# Mutating an antibody Fv against a Bacillaceae DRBM domain-containing protein

## The starting design

The starting design was an antibody Fv modelled across the strands and neighbouring loops of a DRBM domain-containing protein from Bacillaceae. Every structure and binding outcome here came from computation rather than experiment.

Target: MQTIDIIDRRVSRFMNDYNDEIEMEIIKYPDYYKVVVMICQEEPPFKDFIGIGTDKRSGRRAARKALNDLYLEAYSE

Starting Fv: VH: QVQLQQSGAELMKPGASVKISCKSTGYTYITPLMEWIKQRPGHGLEWIGEINLENGLSNYNEKFKGKATFTADTSSNTAYMQLSSLTFEDSAVYYCARLTADFPTPDLAYWGQGTSVTVSS VL: DIVMTQSPSSLSASLGGRVTITCKASQDIIKKLGWYQHRPGKGPRLLIHYASRLAPGIPSRFSGGGSGRDYSFNISNLEPEDIATYYCLQSSLGYTFGGGTKLEIK

Structure prediction before any mutation:
Amino acid sequence: MQTIDIIDRRVSRFMNDYNDEIEMEIIKYPDYYKVVVMICQEEPPFKDFIGIGTDKRSGRRAARKALNDLYLEAYSE
Amino acid sequence: QVQLQQSGAELMKPGASVKISCKSTGYTYITPLMEWIKQRPGHGLEWIGEINLENGLSNYNEKFKGKATFTADTSSNTAYMQLSSLTFEDSAVYYCARLTADFPTPDLAYWGQGTSVTVSS
Amino acid sequence: DIVMTQSPSSLSASLGGRVTITCKASQDIIKKLGWYQHRPGKGPRLLIHYASRLAPGIPSRFSGGGSGRDYSFNISNLEPEDIATYYCLQSSLGYTFGGGTKLEIK
Repeated sequence: MQTIDIIDRRVSRFMNDYNDEIEMEIIKYPDYYKVVVMICQEEPPFKDFIGIGTDKRSGRRAARKALNDLYLEAYSE
Repeated sequence: QVQLQQSGAELMKPGASVKISCKSTGYTYITPLMEWIKQRPGHGLEWIGEINLENGLSNYNEKFKGKATFTADTSSNTAYMQLSSLTFEDSAVYYCARLTADFPTPDLAYWGQGTSVTVSS
Repeated sequence: DIVMTQSPSSLSASLGGRVTITCKASQDIIKKLGWYQHRPGKGPRLLIHYASRLAPGIPSRFSGGGSGRDYSFNISNLEPEDIATYYCLQSSLGYTFGGGTKLEIK
């Protein structure tokens, strides 16, 4: 039985300028977009961070919010 | 150190409505989502849904659409879940939970203490 | 939806002993699996995240592992405080709890 009403889901992976692999999951619900971004590494030292964004109308805005949050946590010193 | 404090236990009659609160304090690495979980004896844990405390956007488990309604008061950092048209099946402990941004996955790092709702004649 | 099948549903073990609990996902969840402890009268507690990494403050007698669809959780040197129900939770697509494992210590 489906527990989440999802219109579309896409997952992509890319390397960023810090040479970290980023996984971005974009989920379109009937009413809004949710984006989860992650740095997830198999070997120490771990750089474990996630970012989350939601936006009523724009997957791009939700993704920007998620990435901004991730970058602030992972790369601000 | 995020702490989630939930409102107290409720004894309710069938057909009534109840509103449970969950207040977040401490803000290190917290994400904007609040998750709600039901624990009914003999049925394990069930995810009810989530609300984004910054913009009010909510997503519900299909099973709980029409039963649960989420709201939030951003100024007090408090989330609310209302359960309507209570039946004996709504007797459970209800938890709020939150993710932390410094984990590798969106796991539920912080949990409230639970709110017991008992529906009886 | 991702279905999580948790085994066993209950078990009984001796103090100082060791137990193993498993969860199988209906599809690859890429280690997006957490293990949670739920003791009576307390809120659930995250023990393990990313399949194998201890959450902060959790003793090393708790451990986890696995990948793909198949995951395991172990408690060694069982203590009376370990009497609880244990759940896996997948976070790869929404959230799905396993059915739970009630641990009793005899």

Residues were numbered sequentially along each chain, without an antibody numbering scheme. Binder residues carry the label VH or VL.

VH T31 and L33 rested on target I52, and VH A101 paired its backbone with target I50. In CDR-H2, VH E50 formed a salt bridge with target K34, VH N52 and N55 hydrogen-bonded to target T54, and VH L57 lay against target Y32, T54, D55 and K56. VL K31, K32 and R53 met the target's acidic E42, E23 and D48, respectively.

## VH Y29→N and VL G94→S

Carrying VH Y29→N and VL G94→S, the binder was predicted to attach less firmly. The tyrosine had leaned on target F49 and E73, while the glycine grazed target I4. Losing the aromatic ring may have mattered, but the mutant had no reliable pose and neither mutation was tested alone. Both were dropped.

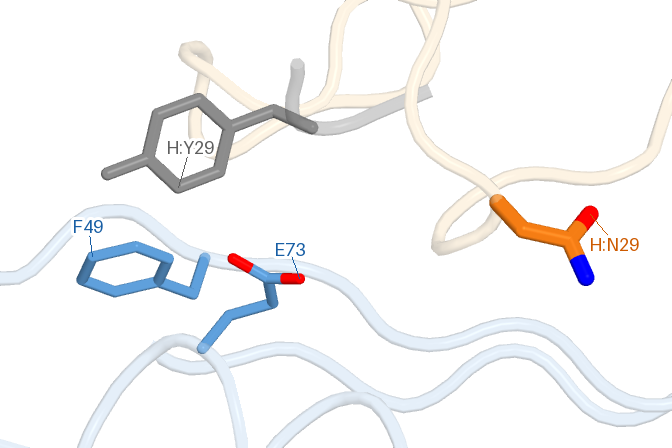
VH Y29→N overlaid on the parent pose near target F49 and E73, with the old side chain gray, the new one orange and target residues blue. These views use one predicted model apiece and draw its polar contacts as dashes; some don't hold up in repeat predictions, and the text doesn't count them.

## VL Y50→V

In two words, the prediction for VL Y50→V was far worse. This CDR-L2 tyrosine had touched target C40 and hydrogen-bonded to target E42. Valine lacks its reach and hydroxyl, a plausible cause, although the mutant could not be placed confidently. The tyrosine stayed.

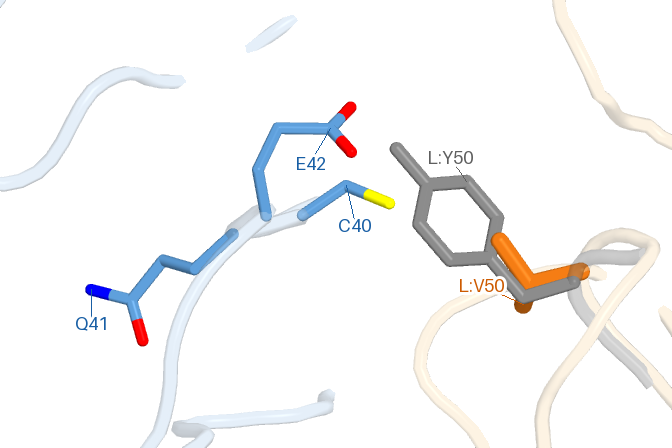
VL Y50→V overlaid on the parent pose beside target C40, Q41 and E42.

## VH F103→T and P104→A

Our calculations indicated that VH F103→T with P104→A strongly favored complex formation. In CDR-H3, threonine only brushed target D48, F49 and I50, as phenylalanine had, and alanine kept proline's contact with target D48. VL H49 gained contact with target D48, while VH Y29 lost target E73.

These small shifts hardly explained the gain. Removing an underused ring and a rigid proline may have let the loop settle. This mutant became the parent sequence.

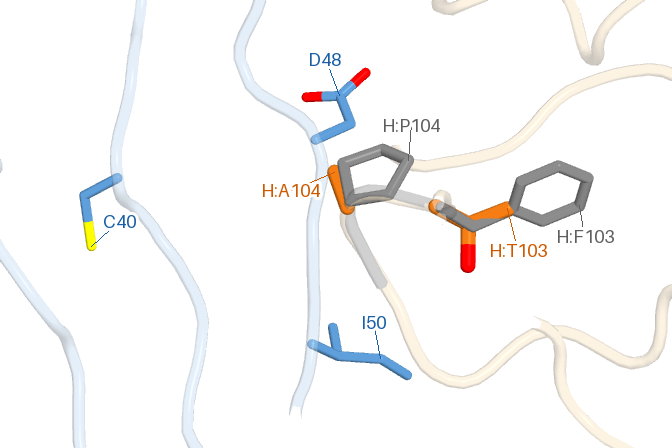
VH F103→T and P104→A with target C40, D48 and I50.

## VH A101→K and A104→P

Swapped into the parent sequence, VH A101→K and A104→P impaired predicted binding. Lysine kept the backbone bond to target I50 and added salt bridges to target D69 and E73, while proline still touched target D48. However, VH L57 lost target T54 and D55, and VL H49 lost target D48. The new charge pairs apparently did not compensate, and the mutant was discarded.

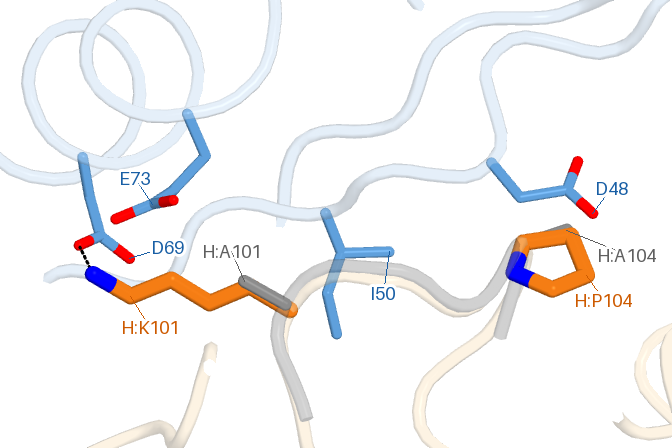
VH A101→K and A104→P with target D48, I50, D69 and E73.

## VH A101→K and T103→S

When introduced together, VH A101→K and T103→S weakened modelled binding. Lysine bridged to target D69, and serine made backbone hydrogen bonds where threonine had only brushed the target. Yet VH L57 again lost target T54 and D55, and VH N55 lost its bond to target T54. The lysine, shared with the previous mutant, may have shifted CDR-H2, but it was never isolated. The parent sequence stood.

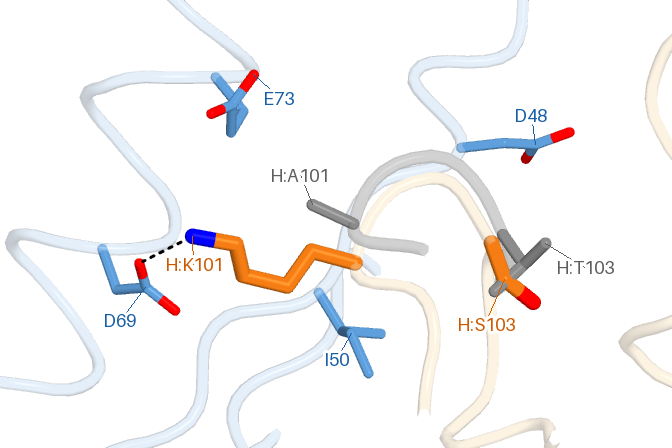
VH A101→K and T103→S with target D48, I50, D69 and E73.

## VH L57→P and A104→P

With VH L57→P and A104→P made, the binder was expected to bind far worse. Leucine had covered target Y32 and T54 through K56, and alanine had touched target D48. No dependable pose emerged. Proline restricts the backbone and removes its amide hydrogen, so either loop could have suffered. Neither mutation was kept.

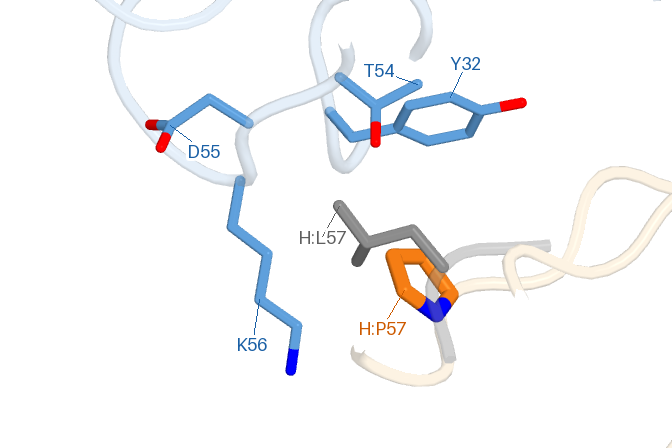
VH L57→P with target Y32, T54, D55 and K56.

## VH L57→T

Carrying VH L57→T alone, the binder was predicted to attach much less firmly. Of leucine's partners, threonine retained only target K56. VH L33 also left target I52, and VH N55 and N59 lost hydrogen bonds. The longer, nonpolar leucine probably seated this whole region, and it was retained.

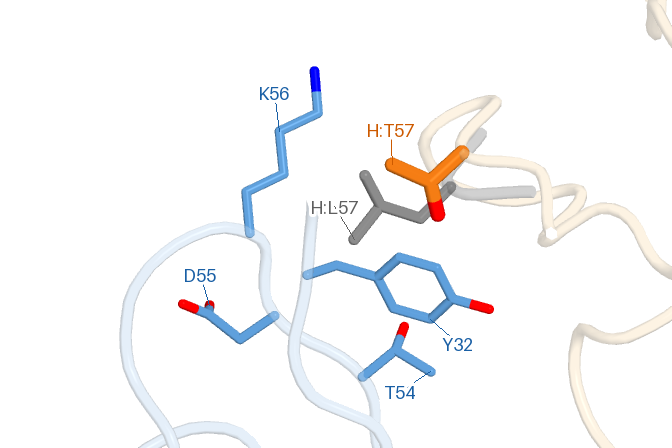
VH L57→T with target Y32, T54, D55 and K56.

## VH N59→G and L99→Y

Put briefly, the computed verdict on VH N59→G with L99→Y was much worse. Tyrosine pressed against target I50 and I52, which leucine had scarcely reached, and hydrogen-bonded to target K34. Glycine, however, gave up asparagine's bond to target Y29 and its packing against target Y29 and Y32. Either that loss or crowding by the new ring could have outweighed the gains. Both were dropped.

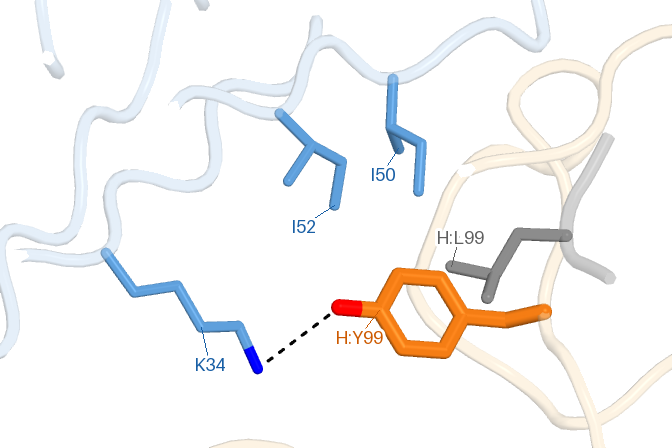
VH L99→Y with target K34, I50 and I52.

## VH D102→K

The calculations indicated that VH D102→K favored complex formation. Lysine lay against target F49, as aspartate had. Next door, VH T103 gained a backbone bond to target F49 and contact with target I50, although VH A104 left target D48. A positive charge may have suited the acidic surroundings better, even without a new salt bridge. This mutant became the parent sequence.

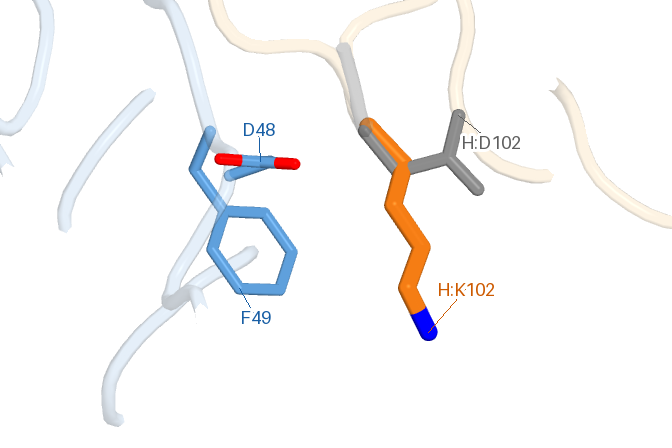
VH D102→K with target D48 and F49.

## VH S58→T

Placed in the new parent sequence, VH S58→T reduced predicted binding. Both side chains merely skimmed target Y32 and nothing changed elsewhere, so the contacts offered no explanation. Serine stayed.

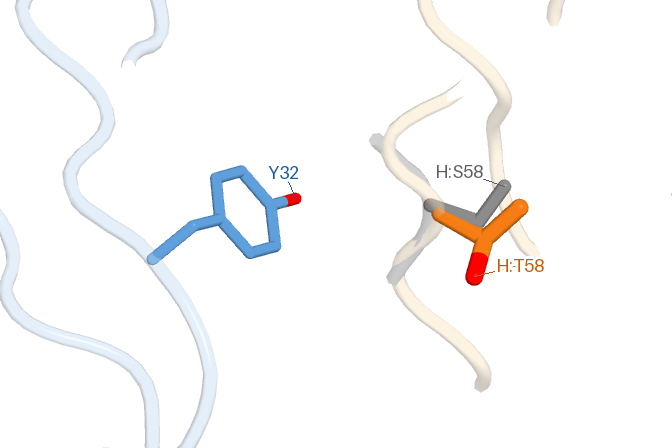
VH S58→T beside target Y32.

## VH E50→D and VL L93→Y

When introduced into this binder, VH E50→D and VL L93→Y severely impaired modelled binding. Aspartate, one carbon shorter than glutamate, lost the salt bridge to target K34. Tyrosine settled against target R9, which leucine had only grazed. Insufficient reach at VH 50 was a likely cause, though the tyrosine could have contributed. Neither was carried forward.

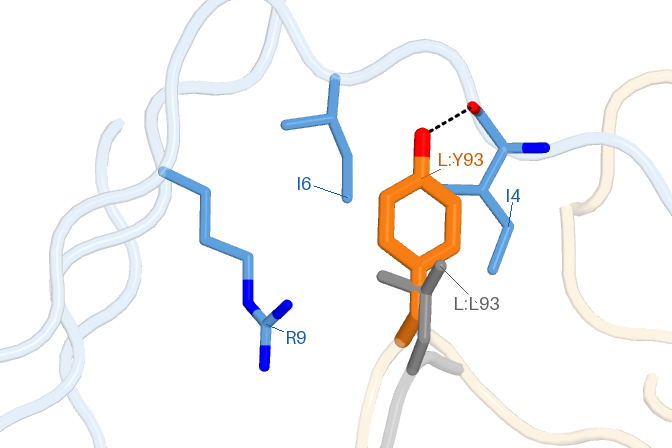
VL L93→Y with target I4, I6 and R9.

## VH N55→D and VL S92→K

Once VH N55→D and VL S92→K were made, the binder was expected to bind better. Aspartate kept a hydrogen bond to target T54 but lost the one to its backbone. In CDR-L3, lysine packed against target R9, replacing serine's backbone bond. Target I50 gained contact with VH P106 and lost VH T31. These exchanges gave no clear reason for the gain, and both mutations entered the parent sequence.

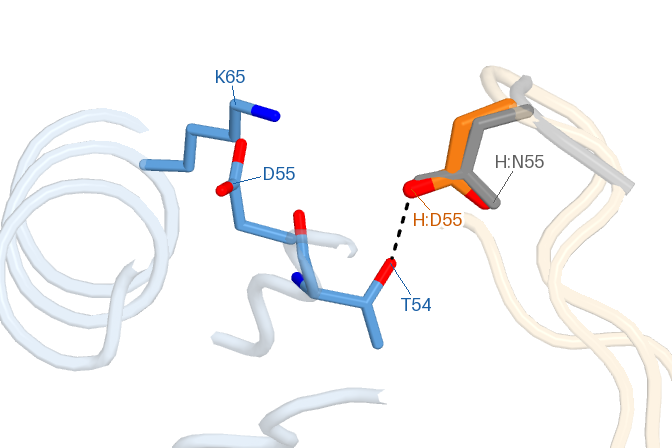
VH N55→D with target T54, D55 and K65.

## VH N52→K and VL K92→R

Carrying VH N52→K and VL K92→R, the binder was predicted to attach far less firmly. The new lysine kept asparagine's bond to target T54 and packed against it, but VH D55 and L57 lost their hold on that residue. At VL 92, packing against target R9 gave way to a close approach of positive charges. Crowding and repulsion were both plausible, and the pair was dropped.

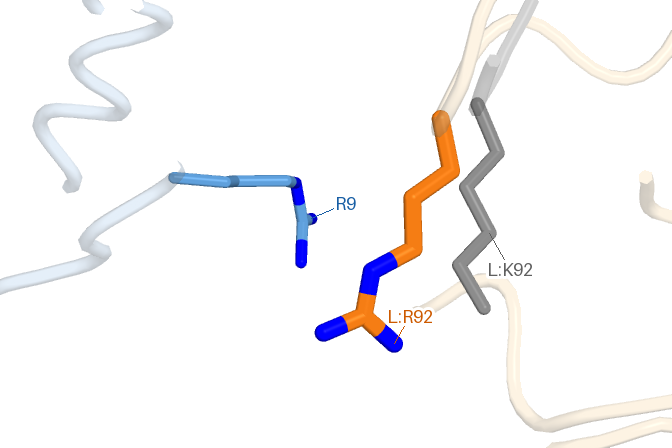
VL K92→R beside target R9.

## VH T31→A and VL L93→I

In a word, the prediction for VH T31→A with VL L93→I was neutral. Alanine preserved the CDR-H1 contact with target I52 and added a backbone bond to target D69, while isoleucine loosened the contact with target I6. VH K102 gained a salt bridge to target E73, but VH T103 lost target I50. Gains and losses seemingly balanced, and the parent sequence stood.

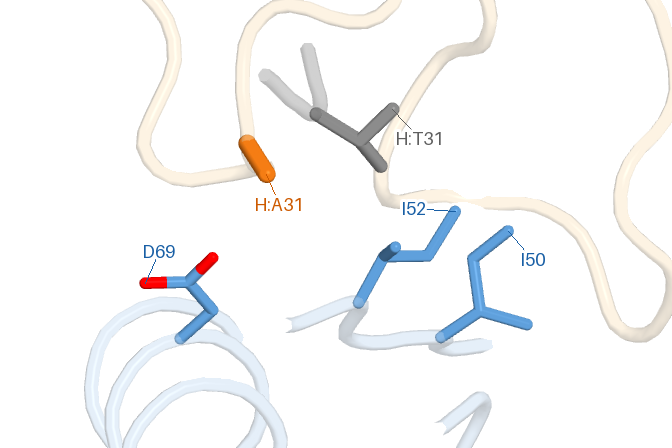
VH T31→A with target I50, I52 and D69.

## VH D55→F

Our calculations indicated that VH D55→F strongly disfavored complex formation. Phenylalanine traded the hydrogen bond to target T54 for packing against target Y32, D55 and K56, all partners of VH L57. That leucine lost target T54 and D55, and VH L33 lost target I52. The ring probably competed for an occupied surface, and aspartate stayed.

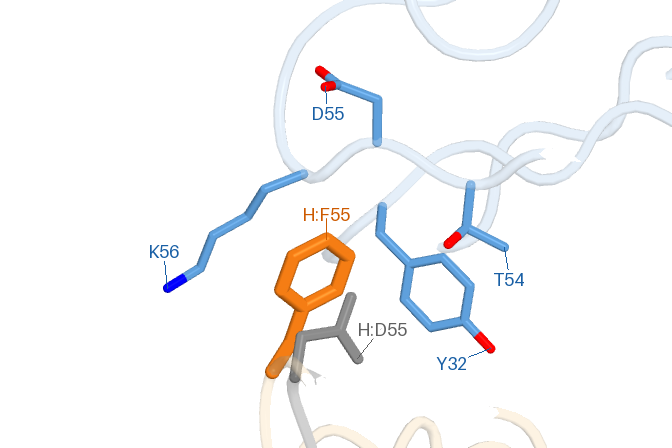
VH D55→F near target Y32, T54, D55 and K56, with the parent overlaid on the mutant pose.

## The final design

The best design combined VH N55→D, D102→K, F103→T and P104→A with VL S92→K. It was predicted to bind far better than the start, through a confidently modelled interface.

Final Fv: VH: QVQLQQSGAELMKPGASVKISCKSTGYTYITPLMEWIKQRPGHGLEWIGEINLEDGLSNYNEKFKGKATFTADTSSNTAYMQLSSLTFEDSAVYYCARLTAKTATPDLAYWGQGTSVTVSS VL: DIVMTQSPSSLSASLGGRVTITCKASQDIIKKLGWYQHRPGKGPRLLIHYASRLAPGIPSRFSGGGSGRDYSFNISNLEPEDIATYYCLQSKLGYTFGGGTKLEIK

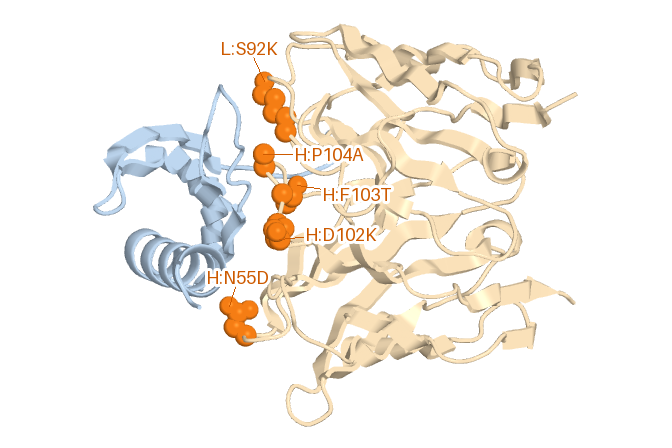
The final complex, with the target pale blue, the binder pale orange and side chains that differ from the start as orange spheres.

## What this target wanted

The predictions favored a well-seated CDR-H2: leucine at VH 57, small hydrogen-bonding residues at VH 52 and 55 facing target T54, glutamate at VH 50 reaching target K34, and asparagine at VH 59 against target Y29 and Y32. The evidence for VH 50, 52 and 59 came only from paired mutations.

In CDR-H3, they favored backbone pairing along target D48 to I50, with compact residues at VH 101, 103 and 104 and lysine at VH 102. Basic VL K32 and R53 matched target E23 and D48. Tyrosine at VL 50 was preferred to valine, although its starting contacts did not persist in the final model.

The predictions argued against shortening VH L57 or putting a bulky ring at VH 55 and, less directly, against proline at VH 57 or 104 and arginine facing target R9. New salt bridges and aromatic contacts did not pay off when CDR-H2 lost its hold around target T54.